# Side-chain changes in a minibinder against MraZ

The target is MraZ, a bacterial transcriptional regulator. Its site is a largely hydrophobic surface of helices, strands and a loop, bordered by charged residues.

Target sequence: MFRGRSKHNLDAKGRLAIPTRFREFLNQEGDDCLVVTHKDGCLWAFTRDAWRRLEEKAANLPLFDNAGIAFLRYFISGAEECPLKNGRITIPLYLRQVTGLEKEVMVVGQLKRFEIWDKKKWEEEFERVTEVFPEASQALQELRI

Starting binder, 68 residues: MLSAKEQMRRLYRDFRRNRARYRREGIFRRLADPYMLQLIYLYVLYPDELSAEDEREFFAFMEEVRSQ

The binder's second helix lays Leu37, Ile40, Tyr41 and Val44 around target Phe71, while its third helix meets the target loop from Leu61 to Asp65. All structures and all differences in binding are computed, not measured. Each candidate is made from and compared with the template, the best design so far.

(1) The binder bearing Tyr22→Arg/Tyr41→His/Arg66→Trp is predicted to hold the target far less well than the template. His41 keeps target Lys39 and Phe71 but misses Phe75. Trp66, in the third helix, rests against target Phe64 and hydrogen-bonds to Asp65, giving up arginine's salt bridge to Asp65 and hydrogen bond to the Pro62 backbone. Binder position 22, in the first helix, makes no lasting contact. The pose shifts, and no single change can be blamed.

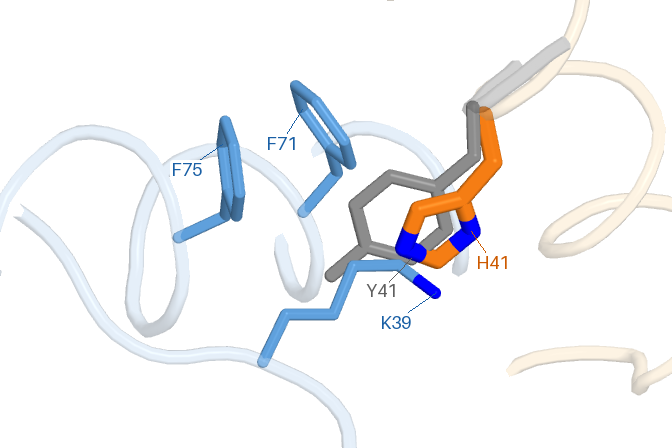
Tyr41→His with target Lys39, Phe71 and Phe75; close-ups show the old side chain in gray, the new in orange and target residues in blue. Only one of the repeated predictions is pictured each time, with dashes for its possible hydrogen bonds; the text goes by what most predictions agree on, which may be fewer bonds.

(2) With Leu31→His/Pro34→Val/Leu45→Lys, the modelled binder appears to bind less tightly. Of these second-helix positions, only 45 consistently touches the target, where leucine sits against Trp44, Phe46 and Phe75. Lysine retains only Trp44 and approaches target Arg113 as the pose shifts. Lost packing and charge repulsion are plausible causes.

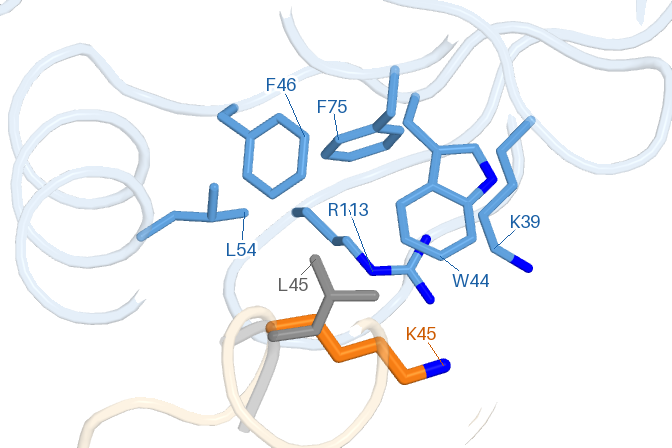
Leu45→Lys with target Trp44, Phe46, Phe75 and Arg113.

(3) The Tyr41→Phe candidate is predicted to bind about as well as the template, which is retained. Either ring lies against target Lys39, Phe71 and Phe75, suggesting that the hydroxyl contributes little.

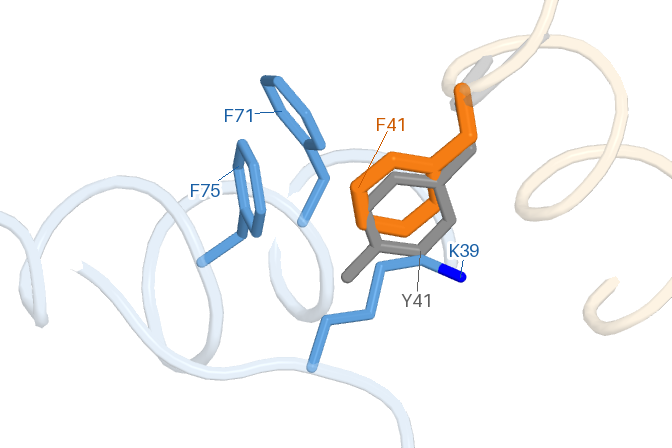
Tyr41→Phe with target Lys39, Phe71 and Phe75.

(4) For Tyr41→Ser, the prediction is probably no real difference in affinity. Serine only grazes target Lys39 and Phe71 and does not reach Phe75. Elsewhere, binder Leu45 trades target Phe46 for Lys39, the third helix gains packing with target Phe64 and Asp65, and binder Asp33 leaves target Asn66. The new contacts may compensate, or the ring may be dispensable.

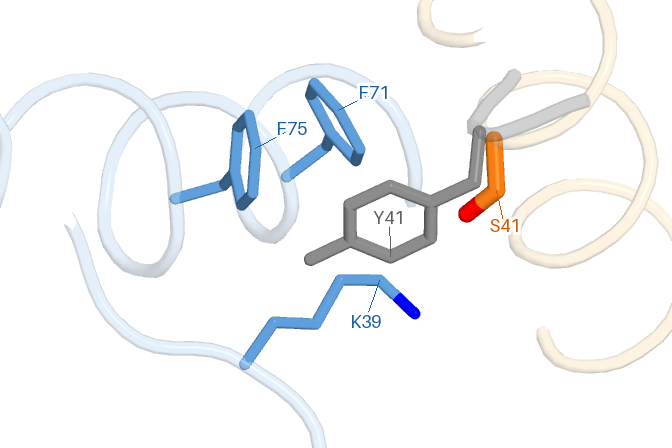
Tyr41→Ser with target Lys39, Phe71 and Phe75.

(5) For Leu45→Asp, computed binding is weakened relative to the template. Aspartate forms a salt bridge with target Arg113 in a shifted pose but abandons Trp44, Phe46 and Phe75. Both charges have now fared poorly here, which suggests that this aromatic patch needs a hydrophobic partner.

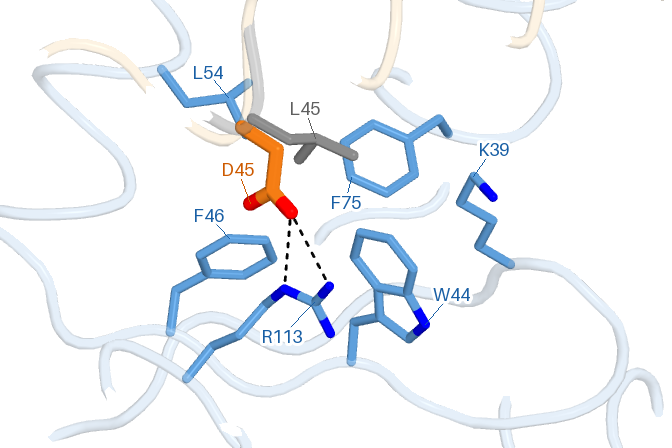
Leu45→Asp with target Trp44, Phe46, Phe75 and Arg113.

(6) On this prediction, Leu31→Phe/Met36→Phe/Val44→Ala would make binding weaker. Binder Val44 fits among target Leu54, Lys57, Ala58 and Phe71, a pocket that alanine scarcely reaches. Binder Phe36 gains packing against target Asp65 and Ala67, while position 31 stays clear of the target. An underfilled pocket is a likely cause, although the change is not isolated.

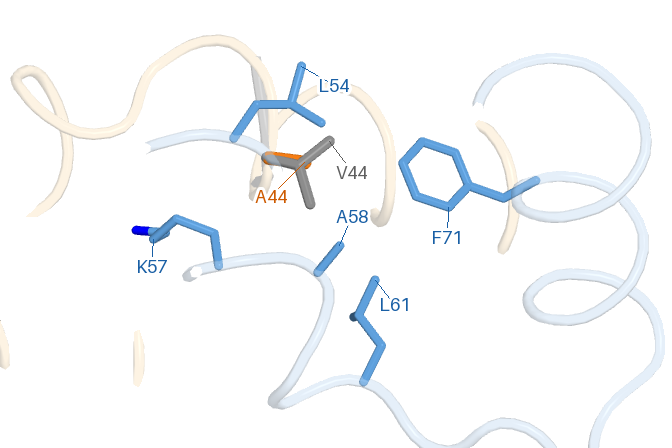
Val44→Ala with target Leu54, Lys57, Ala58, Leu61 and Phe71.

(7) The binder bearing Leu31→Val/Val44→Thr/Tyr46→Glu is expected to hold the target about as well as the template. Threonine has valine's branched shape and keeps its contacts, so size may matter more than strict hydrophobicity at position 44. Glu46 loses tyrosine's glancing contact with target Arg113, and Val31 remains outside the interface.

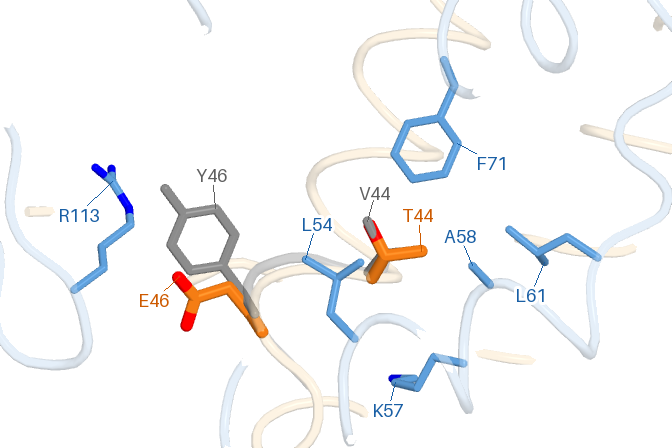
Val44→Thr/Tyr46→Glu with target Leu54, Lys57, Ala58, Phe71 and Arg113.

(8) With Tyr43→Phe, the modelled binder appears to bind about as tightly. The pose moves, but this second-helix ring still rests on target Lys57 and Leu61, apparently without needing its hydroxyl.

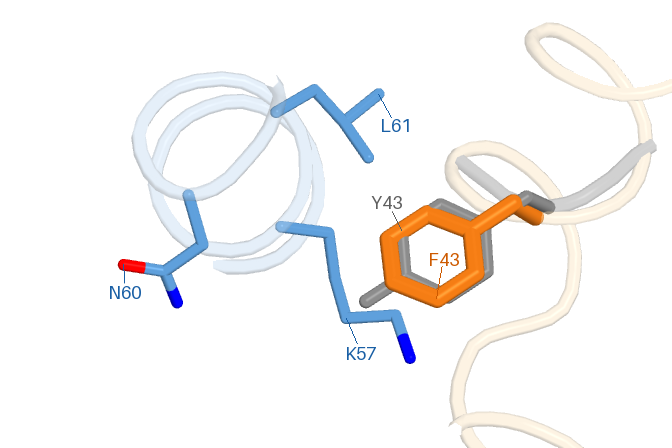
Tyr43→Phe with target Lys57, Asn60 and Leu61.

(9) The Arg10→Thr/Leu37→Val/Arg66→Pro candidate is predicted to bind worse than the template. The shorter Val37 keeps target Ala67 but loses Phe71. Pro66 touches target Asp65 without arginine's salt bridge or its hydrogen bond to Pro62, and proline can also disturb a helix. Either change could be responsible; position 10, in the first helix, only brushes the target before and after.

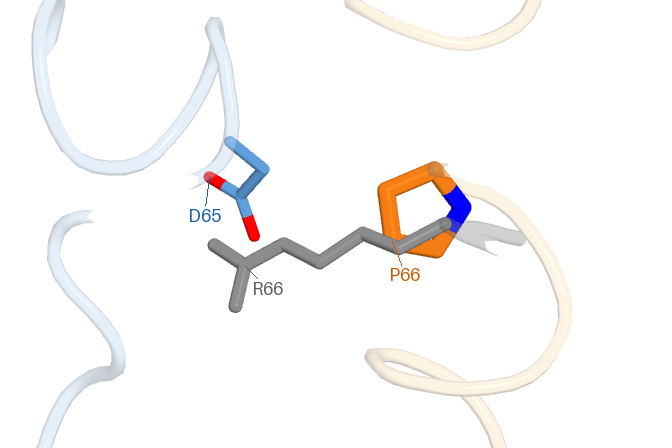
Arg66→Pro with target Asp65, the old binder superposed on the new pose.

(10) For Met36→Lys/Pro47→Gly/Ser51→Asp, predicted affinity is probably little different. Lys36 turns a marginal position into a salt bridge with target Asp65, Gly47 largely releases target Lys57, and Asp51, in a binder loop, has no stable partner. The pose shifts, and binder Asp48 and Met62 lose target Lys112 and Pro62, respectively. Gains and losses may cancel.

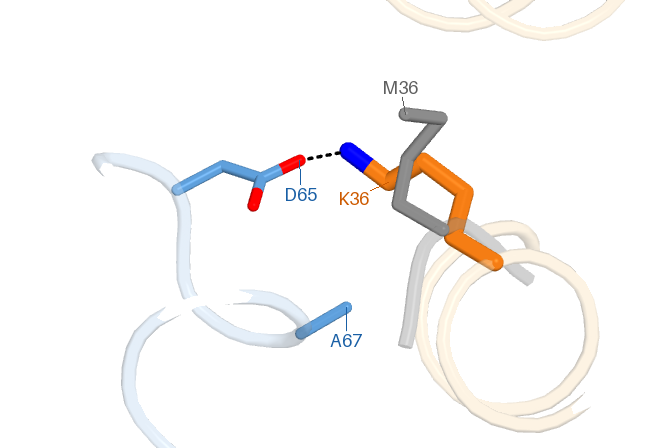
Met36→Lys with target Asp65 and Ala67.

(11) For Asp33→Val, computed binding is essentially unchanged. This second-helix position exchanges a hydrogen bond to target Asn66 for purely nonpolar contact with Asn66 and Ala67. Binder Arg66 also lets go of target Pro62 and Asp65, so those contacts do not seem indispensable.

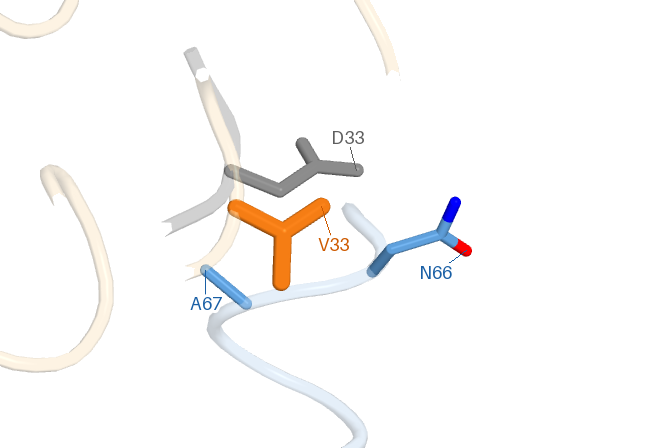
Asp33→Val with target Asn66 and Ala67.

(12) On this prediction, Leu37→Lys would weaken binding. Leucine covers target Ala67 and Phe71, whereas lysine only skims Ala67. Binder Asp33 and Phe59 also lose target Asn66 and Leu61, respectively. A charged side chain probably suits this nonpolar surface poorly, and, as with valine, contact with Phe71 disappears.

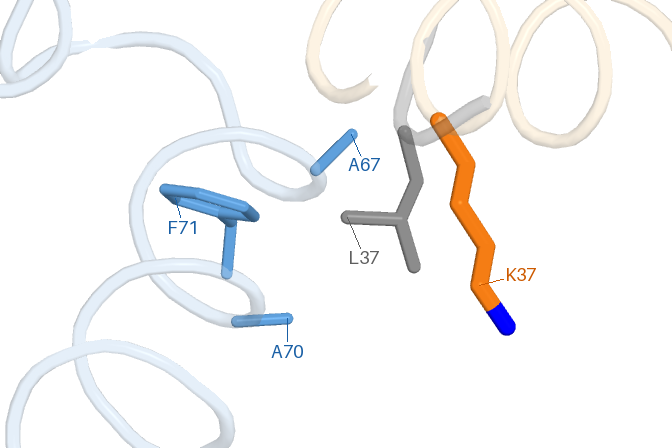
Leu37→Lys with target Ala67, Ala70 and Phe71.

(13) The binder bearing Pro47→Gly is predicted to hold the target better than the template, and replaces it. Glycine has little of proline's contact with target Lys57, but neighbouring binder Asp48 switches a salt bridge from target Lys112 to Lys57. A freer backbone at the end of the second helix may allow this. The same change brings no gain in candidate 10, so its benefit appears to depend on context.

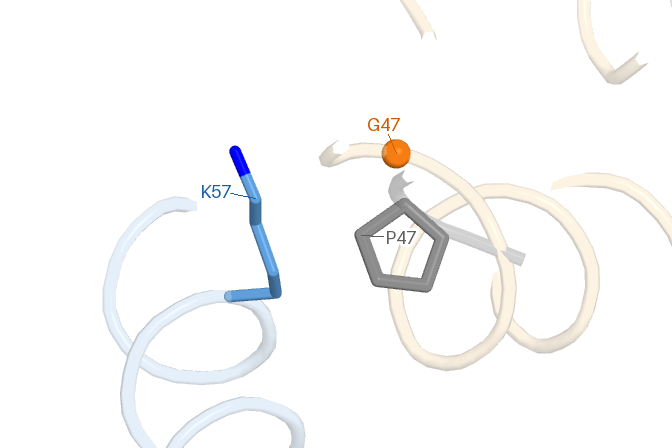
Pro47→Gly with target Lys57.

(14) With Tyr41→Glu/Leu42→Tyr/Arg66→Phe, the modelled binder appears to bind far less tightly than the Gly47 template. Glu41 gains a salt bridge to target Lys39 but loses Phe75. Phe66 lies against target Pro62 and Asp65 without arginine's polar bonds, and position 42 has no consistent partner. Binder Asp48 also loses its bridge to target Lys57. Placing a charge beside target Phe71 may be costly, but the effects cannot be separated.

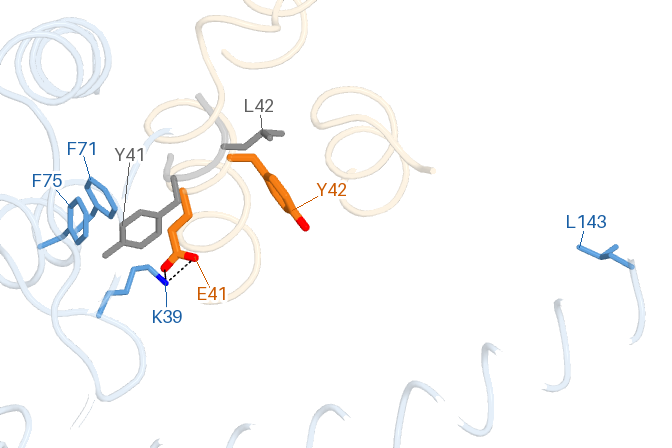
Tyr41→Glu/Leu42→Tyr with target Lys39, Phe71, Phe75 and Leu143.

(15) The Ile40→Leu/Leu45→Lys/Met62→Ala candidate is predicted to bind far worse than the template. In the template, Ile40 meets target Leu61, Leu63, Ala67 and Phe71, Leu45 meets target Trp44 and Phe46, and third-helix Met62 meets target Leu61. The candidate cannot be placed reliably on the target, so its contacts offer no explanation, although the result agrees with earlier charges at position 45.

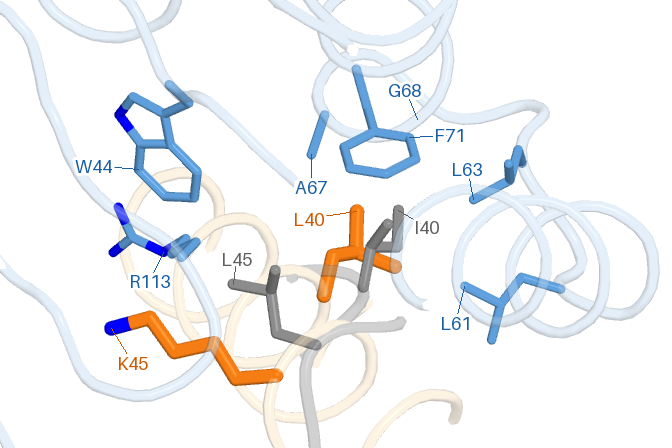
Ile40→Leu/Leu45→Lys with target Trp44, Leu61, Leu63, Ala67, Phe71 and Arg113.

(16) For Leu31→Glu/Met36→Leu/Tyr41→Phe, the prediction is a probable gain in affinity, and all three changes are kept. Glu31 makes no lasting contact, Leu36 grazes target Asp65 and Ala67 as methionine does, and Phe41 keeps tyrosine's partners. Binder Phe58 replaces Met62 against target Leu61. These contacts do not explain the gain, and Tyr41→Phe alone is neutral in the starting design.

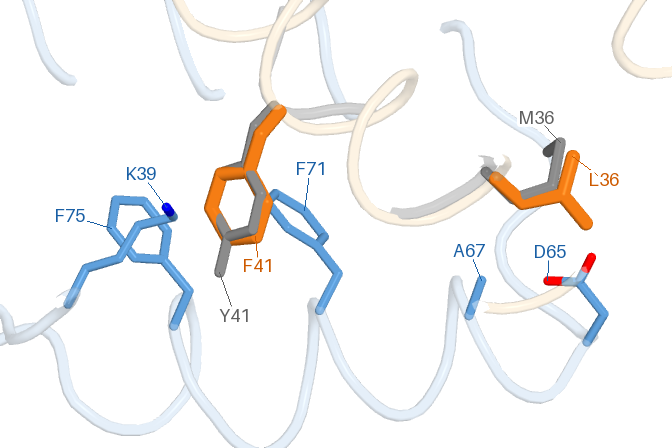
Tyr41→Phe/Met36→Leu with target Lys39, Asp65, Ala67, Phe71 and Phe75.

The best design is candidate 16, which carries Leu31→Glu/Met36→Leu/Tyr41→Phe/Pro47→Gly. It is predicted to bind far better than the starting design, and its interface is modelled with confidence.

Final binder: MLSAKEQMRRLYRDFRRNRARYRREGIFRREADPYLLQLIFLYVLYGDELSAEDEREFFAFMEEVRSQ

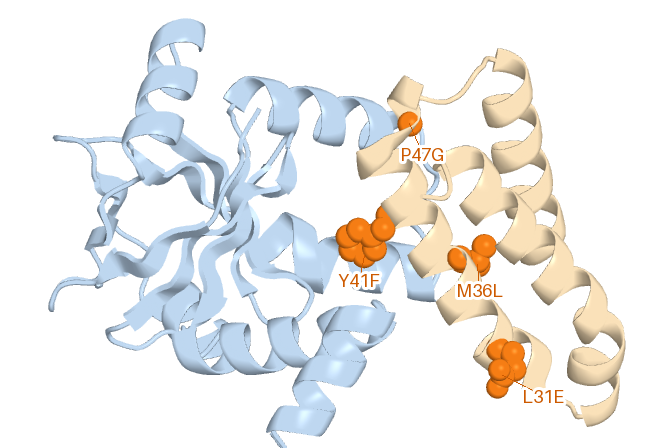
The final complex, with the target in pale blue, the binder in pale orange and side chains that differ from the start as orange spheres.

The predictions favor a binder whose second helix presents a hydrophobic face to target Phe71 and its surroundings. They prefer leucine at binder position 37, long enough to reach that ring, and leucine at 45, against target Trp44 and Phe46. Position 44 suits a branched side chain the size of valine or threonine. Ile40 is central but is never changed alone. Position 41 accepts phenylalanine, tyrosine or even serine, position 43 accepts tyrosine or phenylalanine, and glycine at 47 can help.

Around this core, the favored design pairs binder Asp48 with target Arg53 and Lys57, binder Glu55 with target Lys57, and binder Phe58 and Phe59 with target Leu61. Keeping binder Arg66 beside target Pro62 and Asp65 is prudent but unproven: every candidate replacing it fares worse, yet each carries other changes. The predictions disfavor lysine at 37 and either charge at 45, even when a salt bridge results. Less certainly, they disfavor smaller side chains at 37 or 44, and histidine or glutamate at 41.